Biochemist: The target is a Bacillaceae protein involved in plasmid replication-relaxation, or possibly one domain of it: MEEYLNVYKDGENIYYLNSKGREAVNCLKVRKKTTTIEHYLMRNYLYITLGCPANWRNEIQIINGKDKDKIICRTDALIDNSGAYTIIEVDNEQKMNENIKKIDRYRELIKRKAFGRFASVPKFIWITKTEYRRNELLKASEGLNVTVYLLSDFKNRGK

The starting nanobody, numbered sequentially like the target, is: QVQLQESGGGLVQAGGSLRLSCAASERLSSILAMGWFRQGPGKEREFAAAINLLIDITYYADSVKGRFTISRDNDKNTVYLQMNSLKPDDTAVYYCAASVNLGPFTPGRESSYDYWGQGTQVTVSS

Here is the predicted structure of the unmutated complex.
């Protein structure tokens, strides 16, 4: 069940060939595109590192406003801890300008109190591939509650 | 390296309450999860409670759900275990554990935790 505050409850989405949710591993089996596979692997690393939380939902769409005021933002995943949200974003090979635009949309959603009137501002967790990209994401997210992991942070940390 | 120091154990009558503390030598923001395990007399060590410190999700063993509450205080680098409605079966040495590993994490699995405290005794009398 999605809860986007009354604006749009079914933001999840439609176009999952692989469908949904916490099924990142299933996505890997259905798709053969290398870039798409790596995107889901990066998301899955966070999922399992966080203990496979039951309230984790993949690819939640957040919609606020109407017509020319409408903002649509699709998360790579969202964790709803009783109205305290954590947003998961994977930056594999996206243009950084698109990431920055997405962060700006999140800032606007926060300004509109789209995540709750009592303003539990969401936490953001990104995973990316290079120190340069991490620094760009941190710079663009100044003032937000953001943690950015590198994919290399996972290599052999447990092995 | 994370060092963990438990405190707050003691003797308490059945039905009573006790709060355990686990102070970490590192900021909680650098720790992924912390948990409590307990070992009663003649028993294997078992999971009691855990908290994922990044996302504030808590986990409880069925035997303690509704009676125990895990919480955190970032300013003191400390995680607490509030234990209410204590029973003689809760008598155990309680160990604090921390996970800093970015690999798979299962809250009730001891191998998910990288550092352990020395334990604090809780004794619940009839």
């Amino acid at each position: 069940m999605e809860e986007y505050l009354n604006v749009y409850k079914d933001g999840e989405n439609i176009y999952y060939l692989n469908s949904k949710g916490r099924e990142a591993v299933n996505c890997l089996k259905v798709r053969k595109k290398t870039t798409t596979i790596e995107h889901y692997l990066m998301r899955n690393y966070l999922y399992i590192t966080l203990g496979c939380p039951a309230n984790w939902r993949n690819e939640i769409q957040i919609i606020n406003g109407k017509d020319k005021d409408k903002i649509i933002c699709r998360t790579d995943a969202l964790i709803d801890n009783s109205g305290a949200y954590t947003i998961i974003e994977v930056d594999n090979e996206q243009k950084m300008n698109e990431n920055i635009k997405k962060i700006d949309r999140y800032r606007e959603l926060i300004k509109r109190k789209a995540f709750g009137r009592f303003a539990s501002v969401p936490k953001f967790i990104w995973i990316t591939k290079t120190e340069y990209r991490r620094n760009e994401l941190l710079k663009a997210s100044e003032g937000l509650n953001v943690t950015v992991y590198l994919l290399s942070d996972f290599k052999n940390r447990g092995k | 390296q994370v060092q963990l120091q438990e405190s707050g154990g003691g003797l308490v009558q059945a039905g009573g309450s006790l709060r355990l503390s686990c102070a970490a030598s590192e900021r909680l923001s650098s720790i992924l999860a912390m948990g409590w395990f307990r070992q009663g007399p003649g028993k294997e060590r078992e999971f009691a409670a855990a908290i994922n410190l990044l996302i504030d999700i808590t986990y409880y063993a069925d035997s303690v759900k509704g009676r125990f509450t895990i919480s955190r205080d970032n300013d003191k680098n400390t995680v607490y275990l509030q234990m209410n409605s204590l029973k003689p079966d809760d008598t155990a040495v309680y160990y604090c554990a921390a996970s800093v590993n970015l690999g798979p994490f299962t809250p009730g699995r001891e191998s998910s935790y990288d550092y352990w405290g020395q334990g604090t005794q809780v004794t619940v009398s009839s």

Structural biologist: Every structure and outcome here is computed, not measured.

Biochemist: What do D56N and L102I do to binding?

Structural biologist: They weaken predicted binding. D56 in CDR2 forms a salt bridge with target K123, and L102 in CDR3 rests against target Y149, D153 and F154. The variant has no reliable pose, so either the lost charge or the altered branching could be responsible.

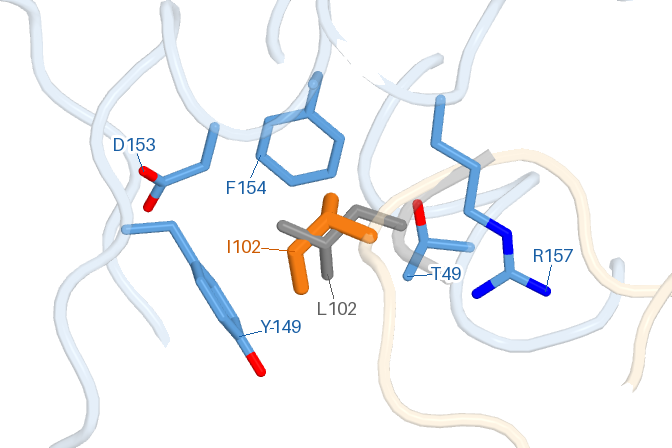
L102I near target Y149, D153 and F154, with the old side chain gray, the new one orange and target residues blue. Throughout, dashed lines are the polar contacts of just the one model drawn; the description keeps to bonds found in a majority of the models.

Biochemist: With Y59H and F105L, is binding tightened or loosened?

Structural biologist: Greatly loosened, by the look of the prediction. Y59 in CDR2 only grazes the target, while F105 in CDR3 lies against target G51 and shares a backbone hydrogen bond with target I48. Losing that ring may matter, but no dependable pose emerges to show it.

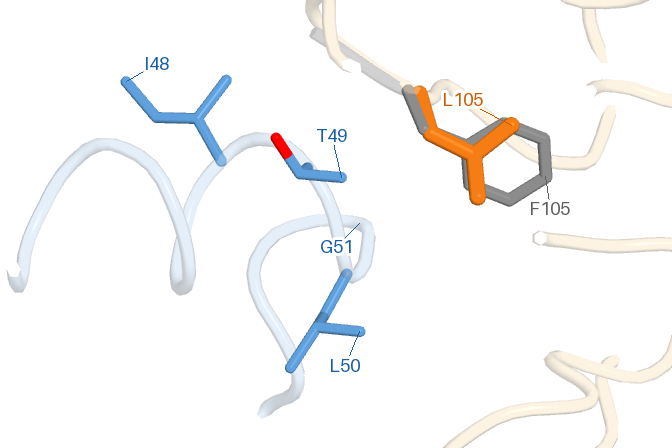
F105L beside target I48, T49, L50 and G51.

Biochemist: Suppose N52K and D56Q were introduced. What would happen?

Structural biologist: Predicted binding would weaken. N52 in CDR2 hydrogen-bonds to target L50's backbone. Lysine may be too long there, and glutamine lacks D56's charge, though the variant's placement is too uncertain to tell.

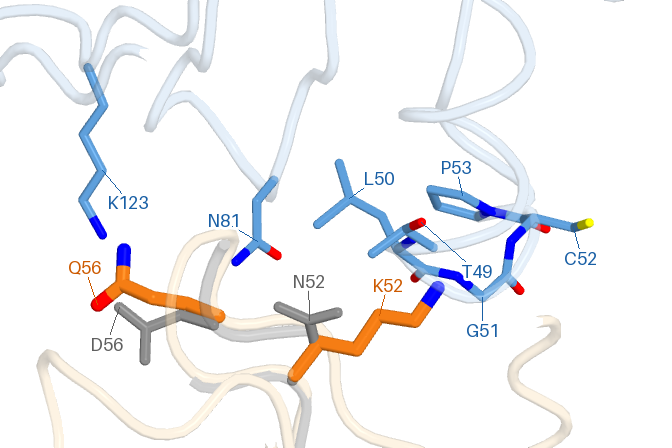
N52K and D56Q laid onto the earlier pose, near target L50, N81 and K123.

Biochemist: Can the L54V, F105W variant out-bind the starting design?

Structural biologist: Yes, by a wide predicted margin, and it becomes the working design. In CDR2, V54 keeps leucine's contact with target L50, gives up I125 and Y149, and gains a backbone hydrogen bond to target K123. Tryptophan's larger ring covers target L50 as well as G51. Elsewhere, binder S99 and N101 gain hydrogen bonds to target R157, and binder L102 to target K155. Both loops seem better seated, but the credit can't be divided.

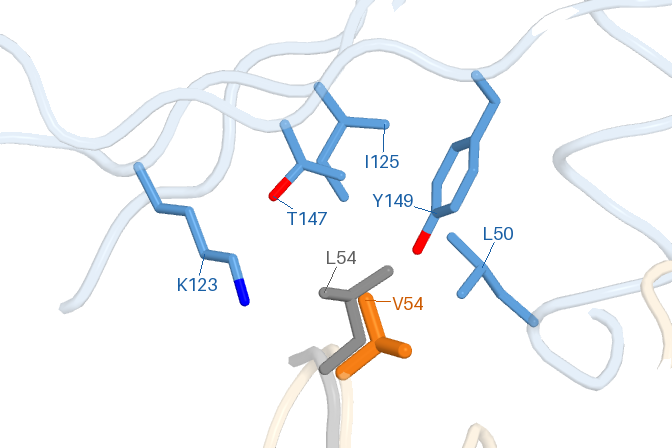
L54V among target L50, K123, I125 and Y149.

Biochemist: If L32I and I55M were made, would you call the result a stronger or weaker binder?

Structural biologist: Much weaker, as modelled. L32 in CDR1 brushes target T49 and Y149, and binder I55 in CDR2 nestles against target L50, P53 and I79. That hydrophobic patch may prefer a compact side chain, but without a trustworthy pose this is conjecture.

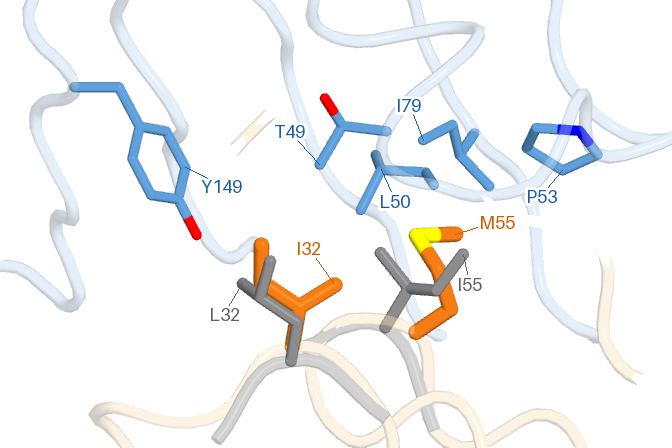
I55M and L32I with target T49, L50, P53, I79 and Y149.

Biochemist: What do L102D and R109K do?

Structural biologist: They sharply weaken predicted binding. CDR3 position 109 makes no lasting contact either way. Aspartate at 102 leaves target Y149, D153 and F154 for target K155, N156 and R157. Despite its new hydrogen bonds, a charge probably substitutes poorly for leucine against aromatic rings and an acid.

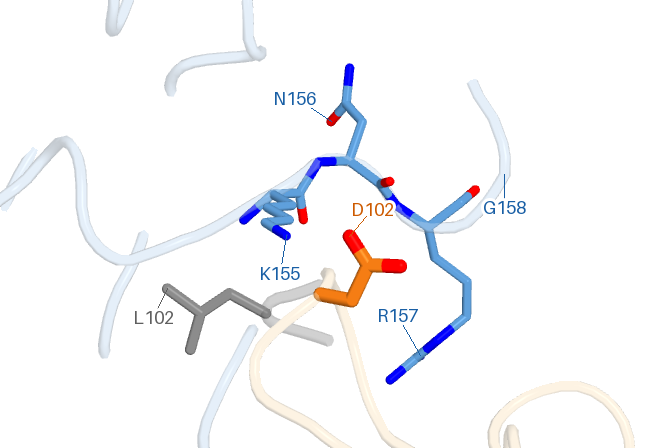
L102D near target K155, N156 and R157, with the old binder laid onto the new pose.

Biochemist: With D114V, is binding tightened or loosened?

Structural biologist: Greatly loosened, the prediction suggests. D114 in CDR3 forms a salt bridge with target R157, which valine cannot. Binder S99 and P104 also lose their hydrogen bonds to that arginine, so the aspartate probably holds it in place for the whole loop.

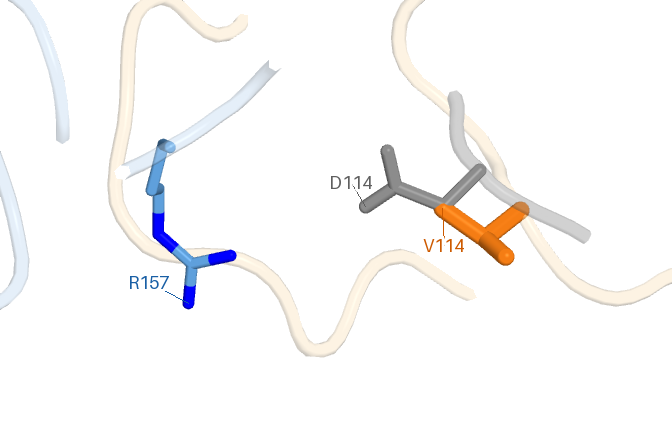
D114V and target R157.

Biochemist: Suppose we introduce L32P and G103T?

Structural biologist: Expected binding drops steeply. P32 loses leucine's light contacts. In CDR3, T103 trades glycine's backbone hydrogen bond to target T49 for packing and a hydrogen bond with target R157, while binder V54 loses its bond to target K123. Proline may distort CDR1, or threonine may crowd CDR3.

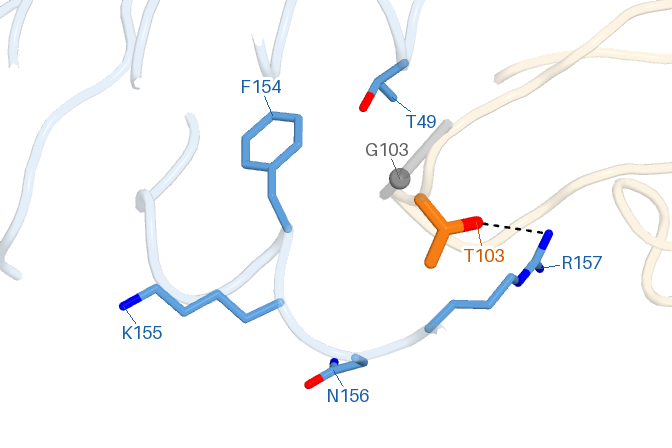
G103T near target T49, K155 and R157.

Biochemist: Can V54T with D114N out-bind the working design?

Structural biologist: No, it is predicted to fall far short. T54 keeps valine's contacts, but N114 loses the salt bridge to target R157, and binder S99 and N101 lose their bonds to it too. That echoes D114V and suggests the charge matters, though threonine may contribute.

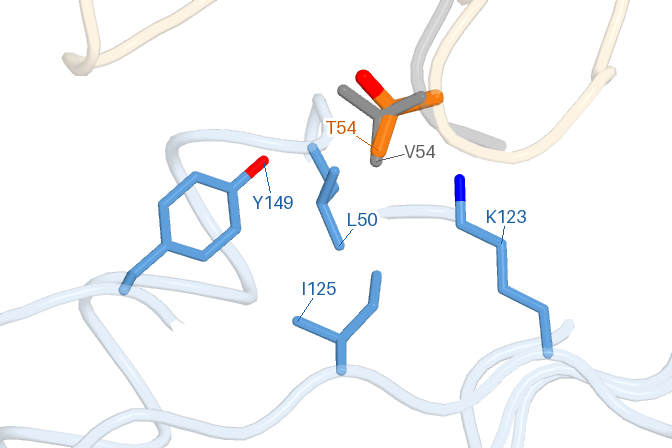
V54T beside target L50 and K123.

Biochemist: If V54P and I57S were made, stronger or weaker?

Structural biologist: Weaker, by prediction. P54 still contacts target L50 but loses the backbone hydrogen bond to target K123, perhaps because proline constrains the loop. Also in CDR2, S57 drops isoleucine's faint contacts with target P53, N55, I79 and N81.

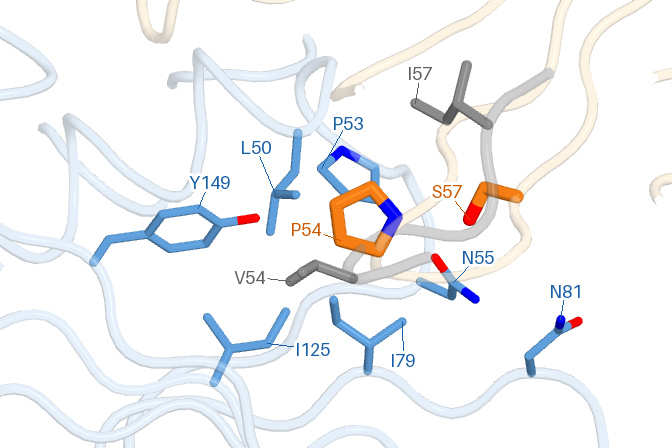
V54P and I57S near target L50, P53, N55 and N81.

Biochemist: What do S99K and L102V do?

Structural biologist: They weaken computed binding. V102 keeps leucine's packing partners and adds target T49 and R157, but loses the backbone bond with target K155. K99 gives up serine's hydrogen bond to target R157, as do binder N101 and P104. A positive charge may be unwelcome near that arginine.

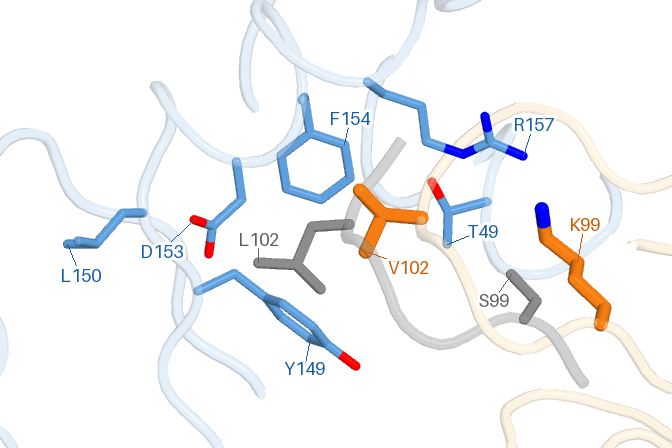
L102V and S99K with target T49, Y149, F154 and R157.

Biochemist: With I57N and S111R, is binding tightened or loosened?

Structural biologist: Tightened, by the look of the model, and both edits enter the working design. Where isoleucine only skimmed the surface, N57 hydrogen-bonds to target N55 and N81, a natural pairing of amides. R111 in CDR3, like serine before it, hardly reaches the target, while binder P104 and T106 pick up target Y8. N57 is the likelier contributor, though it isn't tested alone.

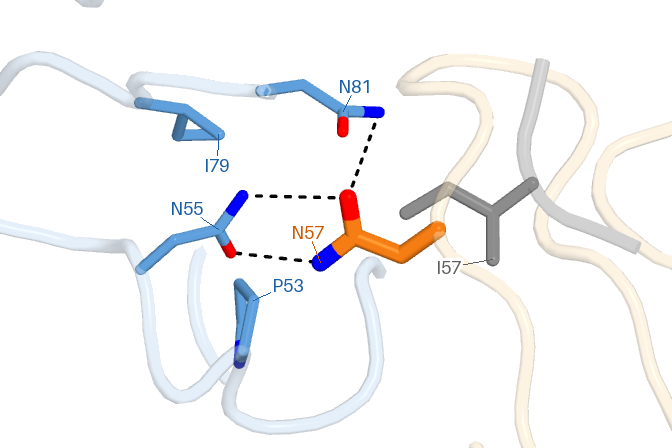
I57N beside target P53, N55, I79 and N81.

Biochemist: Suppose L32V were introduced alone?

Structural biologist: Binding would probably weaken, the model says. Valine still brushes target T49 but no longer reaches target Y149. Such faint contacts hardly explain the loss; leucine may also support the neighbouring loops.

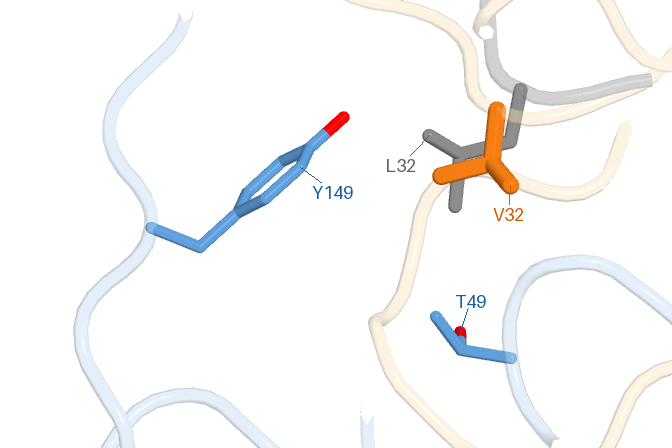
L32V near target T49 and Y149.

Biochemist: Can the D56E, D114G variant out-bind the working design?

Structural biologist: No, it falls short in the prediction. E56 preserves the salt bridge with target K123 and the backbone bond to target N81, although binder I55 loses its own bond to that asparagine. G114 abandons target R157, again pointing to the missing acid.

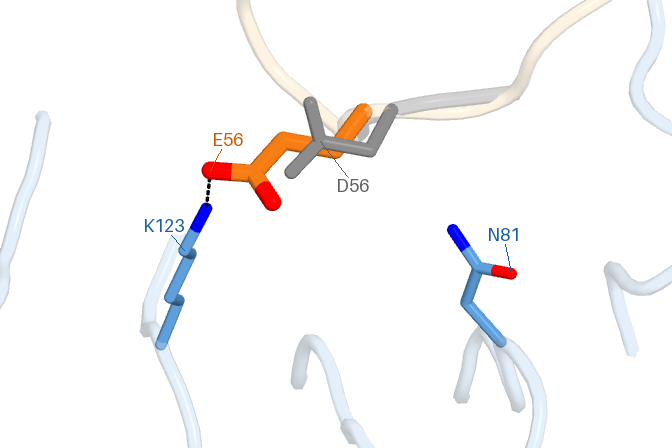
D56E with target N81 and K123.

Biochemist: If R109E were made, stronger or weaker?

Structural biologist: Neither; predicted binding is comparable, and the working design keeps arginine. R109 merely grazes target G158, and glutamate makes no stable contact. The binder's contacts with target Y8 vanish too, so they and this charge both seem dispensable.

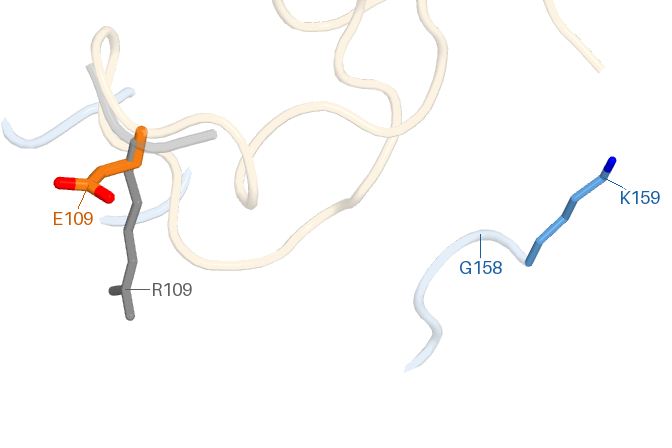
R109E near target G158 and K159.

Biochemist: What does G103A do?

Structural biologist: It strengthens predicted binding and joins the working design. Glycine's backbone bond to target T49 goes, but alanine packs against target K155 and R157. Binder N101 switches its hydrogen bond from R157 to K155, and binder L102 gains target T49. A methyl seems to fill the space and may steady the loop. Threonine also reached R157, but it is bulkier and came with L32P.

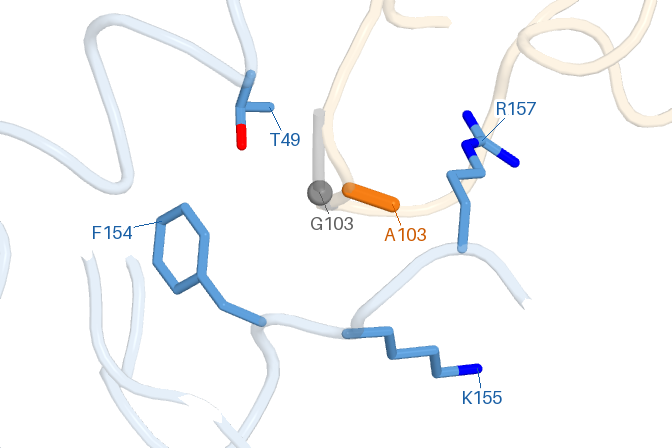
G103A among target T49, F154, K155 and R157.

Biochemist: With A103G and W105F, is binding tightened or loosened?

Structural biologist: Greatly loosened, as computed. Glycine regains target T49 but surrenders the packing on target K155 and R157. F105 keeps target I48 and G51 and adds T49, yet loses L50. The drop exceeds alanine's earlier gain, suggesting tryptophan matters in its own right.

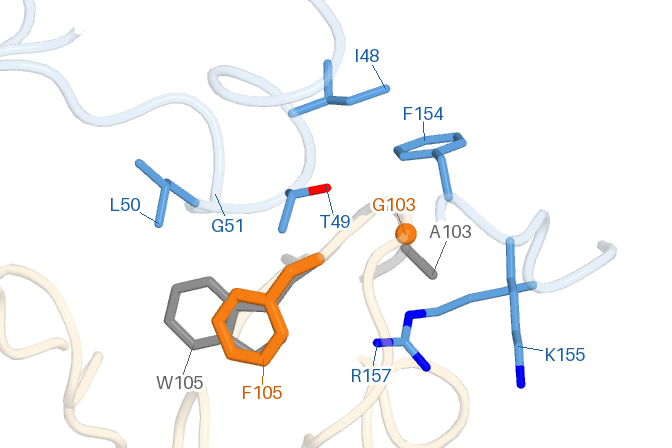
W105F and A103G with target L50, G51, K155 and R157.

Biochemist: Suppose I55L and S99W were introduced?

Structural biologist: Predicted binding would weaken greatly. Binder L55 keeps isoleucine's contacts. W99 exchanges serine's hydrogen bond to target R157 for packing on target T49 and L50, while binder N101 loses target K155 and binder P104 loses target I48. The bulky ring probably displaces CDR3, though leucine can't be cleared.

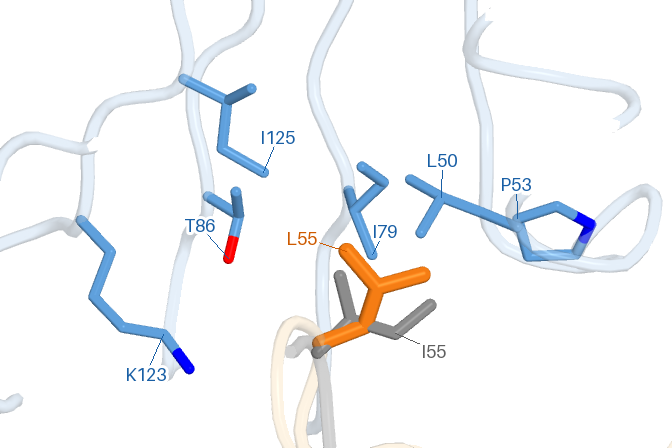
I55L against target L50, P53 and I79.

Biochemist: Which design is best overall?

Structural biologist: The one carrying L54V, I57N, G103A, F105W and S111R, which has a confidently modelled interface and is predicted to bind far better than the start: QVQLQESGGGLVQAGGSLRLSCAASERLSSILAMGWFRQGPGKEREFAAAINLVIDNTYYADSVKGRFTISRDNDKNTVYLQMNSLKPDDTAVYYCAASVNLAPWTPGRERSYDYWGQGTQVTVSS

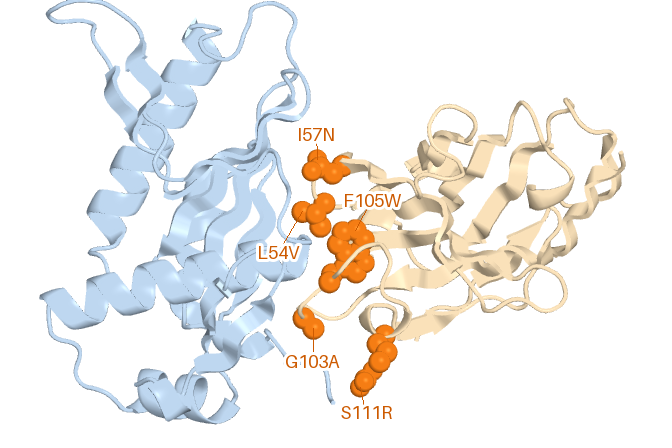
The final complex, with the target pale blue, the binder pale orange and side chains that differ from the start as orange spheres.

Biochemist: So what does this target want from a binder?

Structural biologist: The predictions favor hydrophobic cover around target L50, from V54, I55 and the large ring of W105. Beside it they favor polar CDR2 residues: N52 bonding to target L50's backbone, and N57 to target N55 and N81. D56 stays too, although in the final model it holds only target N81, through its backbone.

In CDR3, they favor leucine at 102 against target Y149 and F154, alanine at 103 against target K155 and R157, and both an acid at 114 and a small hydrogen-bonding residue at 99 to hold R157. Position 109 appears to tolerate either charge.

The clearest things to avoid are removing the acid at 114 and shortening L32 to valine, each predicted to cost binding on its own. Paired edits also argue, less firmly, against a smaller side chain at 105, a charge at 102, bulk at 99 and proline at 54.